Biochemist: The target is an amino acid-binding ACT domain protein: MKLKQISVFLENRKGRLWKALNILSNAKINIRALSIADTSEFGILRMIVSDTELAKQILEESNFVVKVNEVIAVGVSDNPGGLEGVLEIFNEMDVNVEYIYAFVEKNGEKAVVVIRTEDIDAGVNALKNGGITILSEEEIKSI

The starting minibinder is: SAEVEEKVEYIEELFEAIGELGEKNPDAWVNVEMSKKDFDELEEYLGMKVFSTEQPNGNVMVSFNASNKKLLTGIASFFISLFRRRQ

Structural biologist: All structures and binding effects here are predicted from modelled interfaces, not measured.

Biochemist: Does Y10W+N31L reduce the binder's affinity?

Structural biologist: Yes, predicted affinity falls. In the binder's first helix, Trp10 keeps tyrosine's contacts and adds the target's Leu10 and Glu41. On its first strand, Leu31 still pairs with the target's strand but cannot make asparagine's side-chain hydrogen bonds to the Leu34 and Ala102 backbone, which may be the cost.

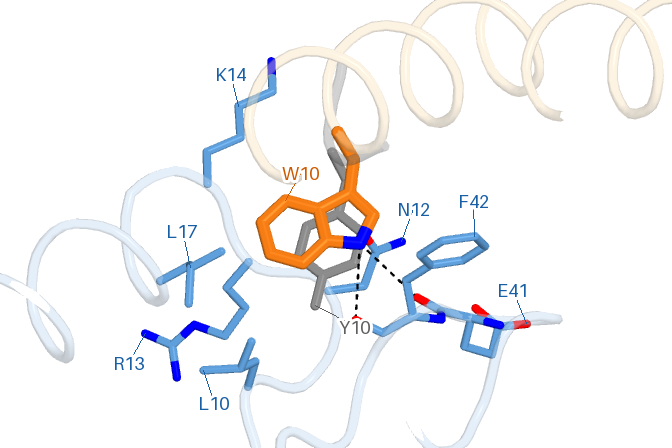
Y10W beside target Asn12, Arg13 and Phe42, with the old side chain gray, the new one orange and target residues blue. Here and below, any dashes link polar atoms that lie close in one sampled model; some don't hold up in repeat predictions, and the text doesn't count them.

Biochemist: Does V32M+M61L improve complementarity?

Structural biologist: No, predicted binding worsens sharply. The binder's Met32 reaches target Phe42, while Leu61, on the third strand, still meets target Tyr101. Binder Phe15 loses Phe42, perhaps crowded out by the longer methionine.

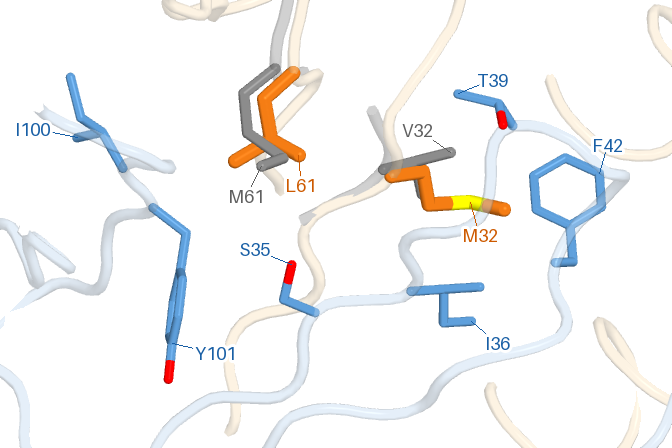
V32M and M61L with target Ile36, Phe42 and Tyr101.

Biochemist: If the current lead acquires E33Y+Q55H, which way does binding move?

Structural biologist: Far downward, the prediction says. Binder Tyr33 keeps its backbone pairing with target Ile36 but loses the hydrogen bond to Thr39. His55, on the binder's second strand, preserves the bond to target Ile100, so the ring at 33 is the likelier culprit.

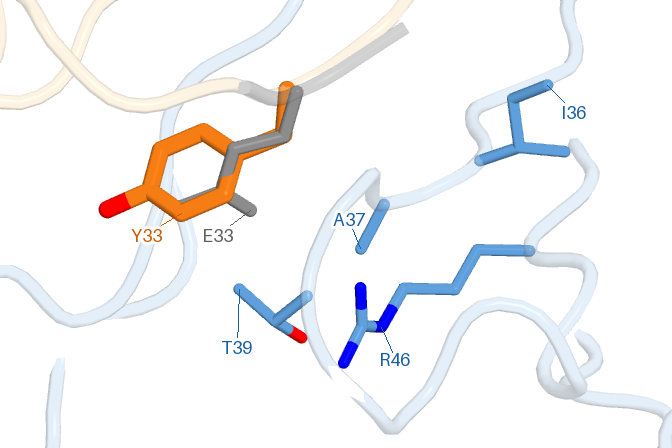
E33Y near target Ile36, Ala37 and Thr39.

Biochemist: Does N31M+P56L weaken binding?

Structural biologist: Yes, affinity is expected to decrease. The binder's loop residue 56 touches target Val97 either way. Binder Met31 covers more surface but gives up the side-chain bonds to target Leu34 and Ala102, suggesting that nonpolar contact is a poor substitute.

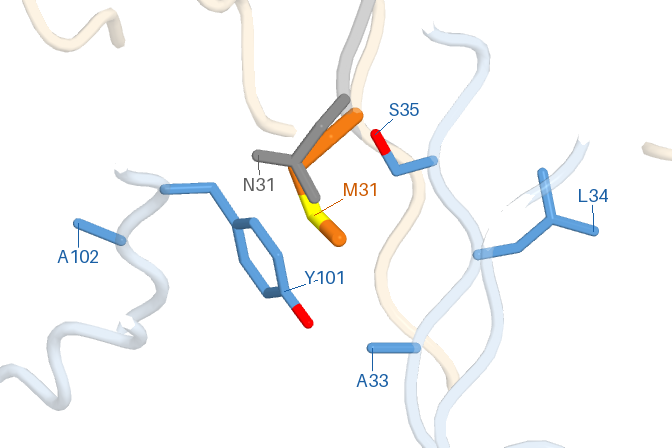
N31M among target Leu34, Ser35, Tyr101 and Ala102.

Biochemist: Does Y10D+N31Y give a better fit?

Structural biologist: No, modelled binding is much worse. Binder Asp10 only grazes the target. Tyr31 retains a bond to target Ala102, but binder Glu33 loses its pairing with Ile36, so the bulky ring may disturb the adjoining strands.

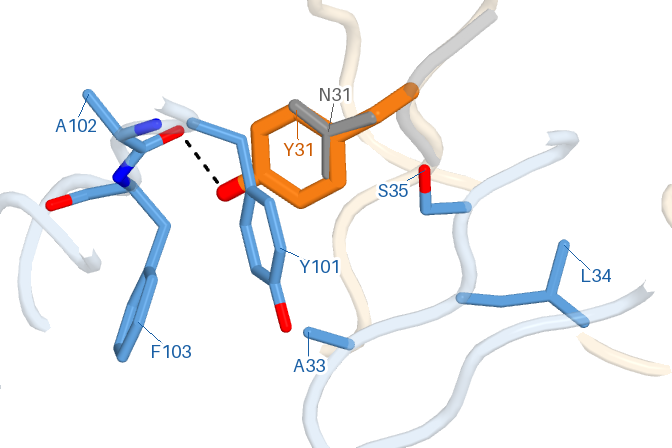
N31Y against target Ser35, Tyr101, Ala102 and Phe103.

Biochemist: Where would Y10F+E33H take binding?

Structural biologist: Downward, according to the model. Lacking a hydroxyl, binder Phe10 keeps its contacts but loses the hydrogen bond to target Phe42's backbone. Binder His33 loses the bond to target Thr39. Either loss could contribute.

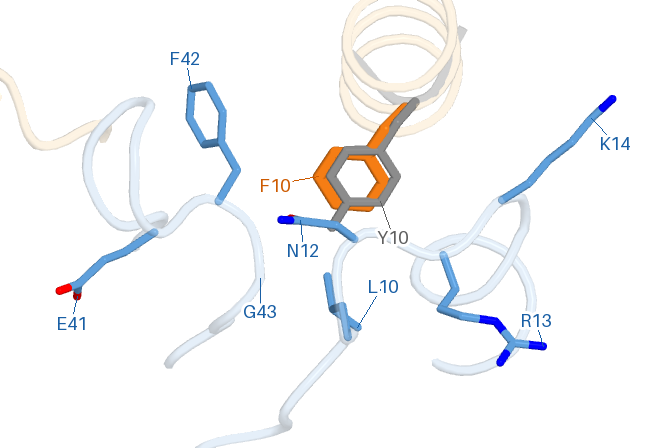
Y10F beside target Asn12, Arg13 and Phe42.

Biochemist: Does E13D+Q55L cost affinity?

Structural biologist: No, predicted affinity holds steady, and the current lead stays. In the binder's first helix, Asp13 bonds to the backbone of target Gly15 instead of Trp18. Binder Leu55 rests against target Ile100 without glutamine's hydrogen bond, which may therefore be dispensable.

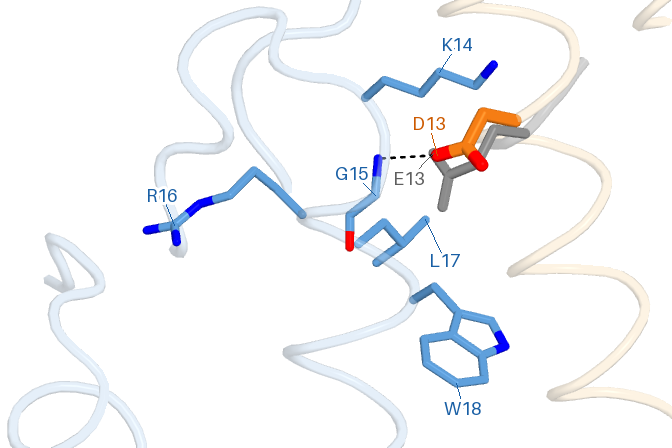
E13D near target Lys14, Gly15 and Trp18.

Biochemist: Does L14V+A28D improve the interface?

Structural biologist: No, predicted binding drops steeply. Binder Leu14 fills a hydrophobic patch formed by target Leu17, Ile36 and Phe42, whereas the shorter valine reaches only Leu17. Binder Asp28 brings charge to a loop near target Ile31, and neighboring Trp29 loses its backbone pairing with target Arg32. Both changes plausibly hurt.

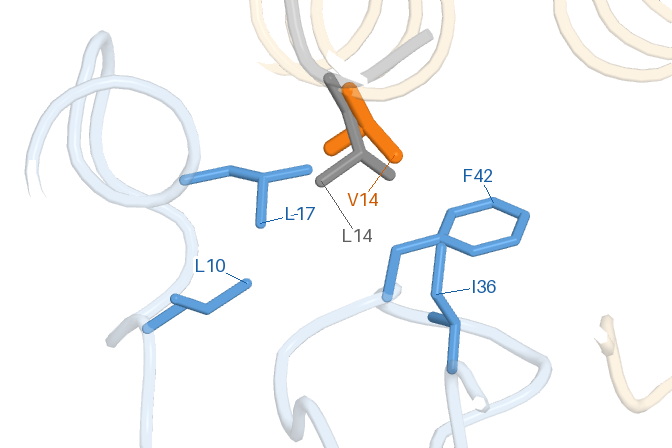
L14V facing target Leu17, Ile36 and Phe42.

Biochemist: Suppose the current lead takes Y10Q+E13V. Which way does binding go?

Structural biologist: Probably nowhere; the prediction is flat, so neither is kept. Both new binder residues lean against target Lys14 and lose their predecessors' hydrogen bonds. Contact with that lysine may compensate.

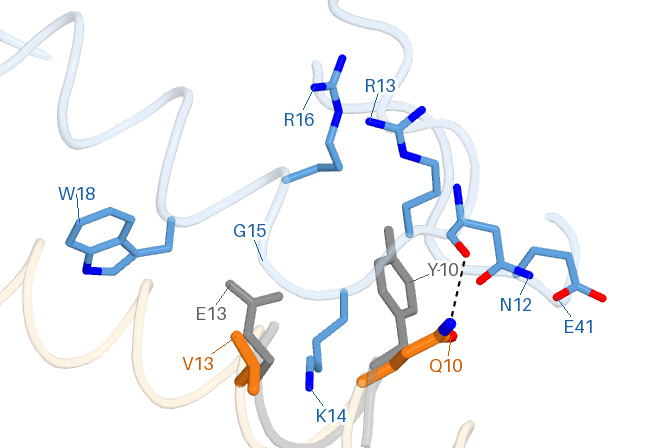
Y10Q and E13V around target Arg13, Lys14 and Trp18.

Biochemist: Does D27E+E33Q lower affinity?

Structural biologist: No, computed affinity is about the same, and the current lead stands. The binder's loop residue 27 moves off target Lys106. Gln33 keeps the pairing with target Ile36 and bonds to Ala37's backbone in place of Thr39, suggesting that this position needs no negative charge.

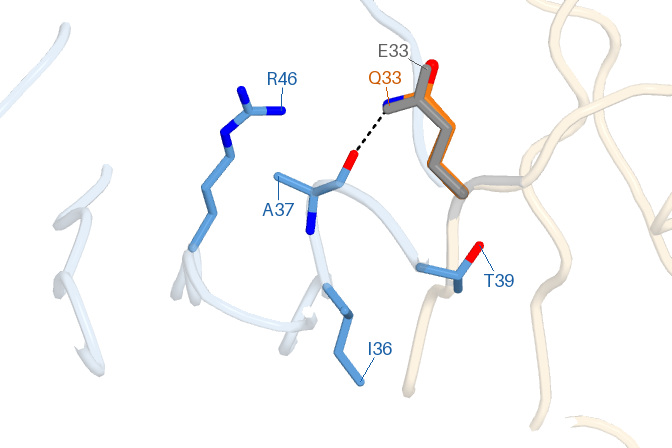
E33Q near target Ile36, Ala37 and Thr39.

Biochemist: Does K7H+Q55M make the surfaces match better?

Structural biologist: No, predicted binding worsens. In the binder's first helix, His7 touches target Glu41 but loses lysine's hydrogen bonds to Asn12 and Glu41. Binder Met55 lies against target Tyr99 and Ile100 without a hydrogen bond. Since leucine seems tolerated at 55, losing the lysine may matter more.

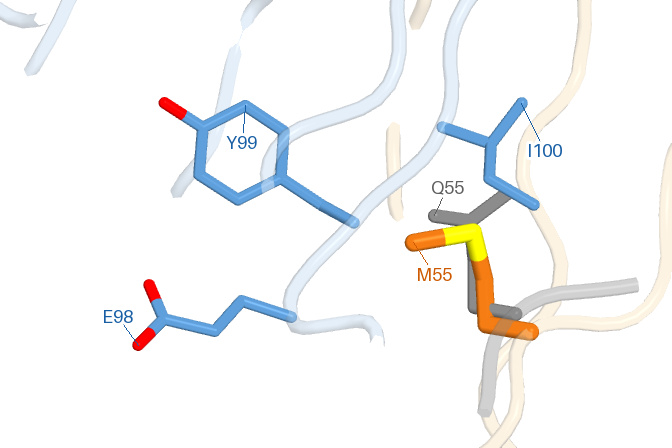
Q55M beside target Tyr99 and Ile100.

Biochemist: What direction would binding take with Y10G+N25R?

Structural biologist: Downward, in the model. Binder Gly10 makes no lasting contact, and glycine tends to destabilize helices. In the following loop, Arg25 loses asparagine's hydrogen bonds to target Asn30 and Ile31. The damage could come from either.

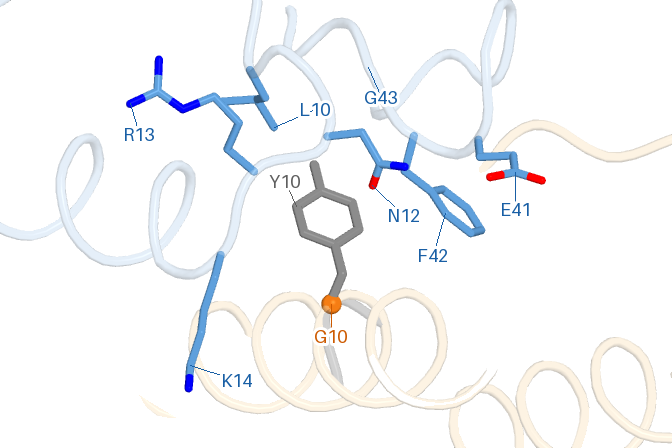
Y10G opposite target Asn12, Arg13 and Phe42.

Biochemist: Does Y10L+N25Q reduce affinity?

Structural biologist: No, predicted affinity rises, and this variant becomes the current lead. Binder Leu10 nestles against target Asn12, Arg13 and Lys14, leaving Phe42. Gln25 lies against target Asn30 and keeps the bond to Ile31's backbone. Leucine may suit both the helix and the aliphatic stems of those basic residues, but neither replacement can be credited alone.

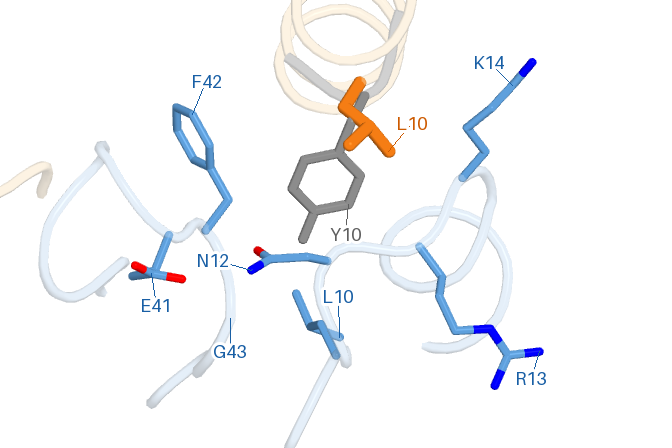
Y10L against target Asn12, Arg13 and Lys14.

Biochemist: Does Q25R+N31M improve complementarity further?

Structural biologist: No, predicted binding declines. Binder Arg25 bonds to target Asn30 but lets go of Ile31. Met31 again trades the side-chain bonds to target Leu34 and Ala102 for broader contact, so lost hydrogen bonds to the target's backbone may explain the result.

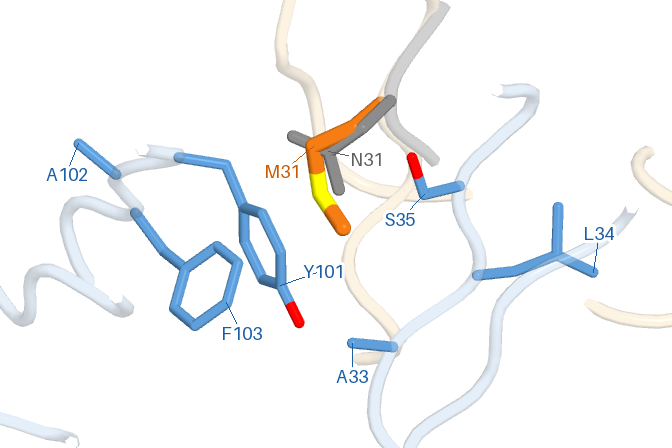
N31M among target Leu34, Tyr101, Ala102 and Phe103.

Biochemist: And if the current lead acquires Q25N+E33V?

Structural biologist: Expected binding moves far downward. Binder Asn25 still bonds to target Ile31. Val33 touches target Ala37 and bonds to Thr39, but its backbone pairing with Ile36 disappears. Fraying of that strand junction is a plausible cause.

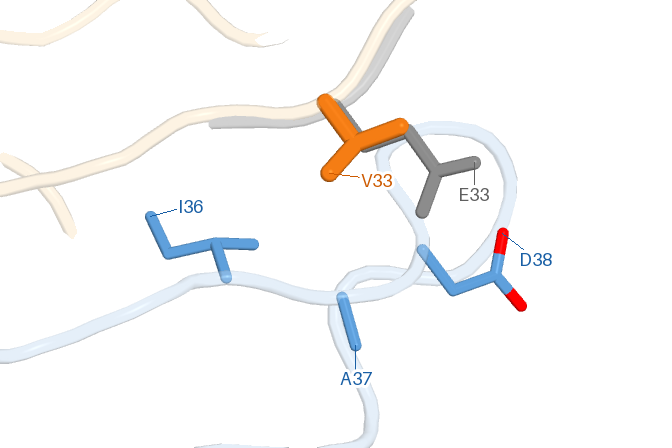
E33V beside target Ile36, Ala37 and Asp38.

Biochemist: Does F51M+M61S weaken binding?

Structural biologist: No, predicted affinity increases, and both replacements join the current lead. In a binder loop, Phe51 only brushes target Ala102, while flexible Met51 settles against Val104. Binder Ser61 largely gives up methionine's contact with target Tyr101. The new hydrophobic contact or relief of crowding could account for the gain.

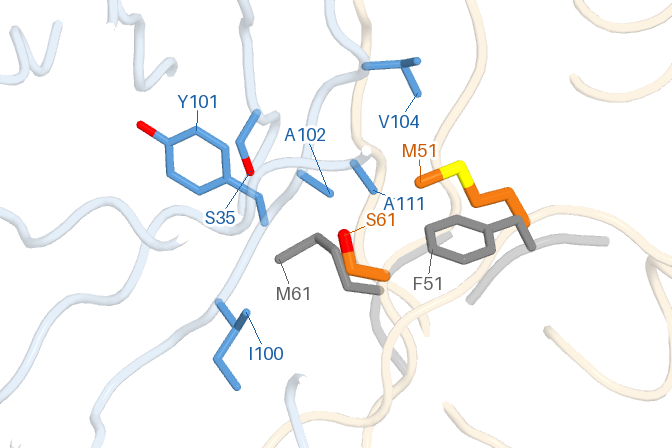
F51M and M61S with target Tyr101, Ala102 and Val104.

Biochemist: Does E13S+M51R improve the fit?

Structural biologist: No, predicted binding is essentially unchanged, so neither is kept. Binder Ser13 reproduces the contacts Glu13 now makes with target Lys14 and Gly15. Binder Arg51 scarcely reaches target Val104, which cautions against crediting the earlier gain to that contact alone.

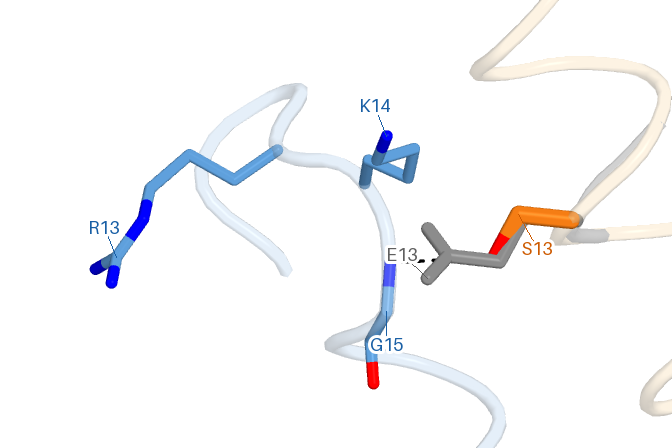
E13S near target Arg13, Lys14 and Gly15.

Biochemist: Which design comes out best overall?

Structural biologist: The one carrying Y10L+N25Q+F51M+M61S, predicted to bind better than the start through a confidently modelled interface: SAEVEEKVELIEELFEAIGELGEKQPDAWVNVEMSKKDFDELEEYLGMKVMSTEQPNGNVSVSFNASNKKLLTGIASFFISLFRRRQ

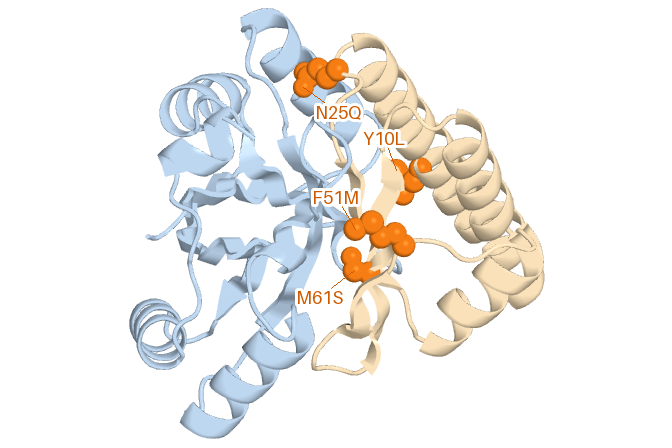
The final complex, with the target pale blue, the binder pale orange and side chains that differ from the start as orange spheres.

Biochemist: What does this target want from a binder?

Structural biologist: The predictions favor a binder strand whose residues 29, 31 and 33 pair with target Arg32, Leu34 and Ile36. Trp29 also covers target Phe103 and Val104. Position 31 appears best as asparagine, whose small amide bonds to the target's backbone, and position 33 as glutamate or glutamine. Alongside, the first helix supplies Leu14 to the hydrophobic patch at target Leu17, Ile36 and Phe42, and Leu10 to the loop at Asn12 to Lys14. The best design also has glutamine at 25, bonding to target Ile31, methionine at 51 and a small serine at 61, while binder position 13 seems tolerant.

The predictions argue against hydrophobic or aromatic residues at binder position 31, rings or valine at 33, arginine at 25 and a shorter side chain at 14. Because every replacement comes paired with another, these preferences remain inferences.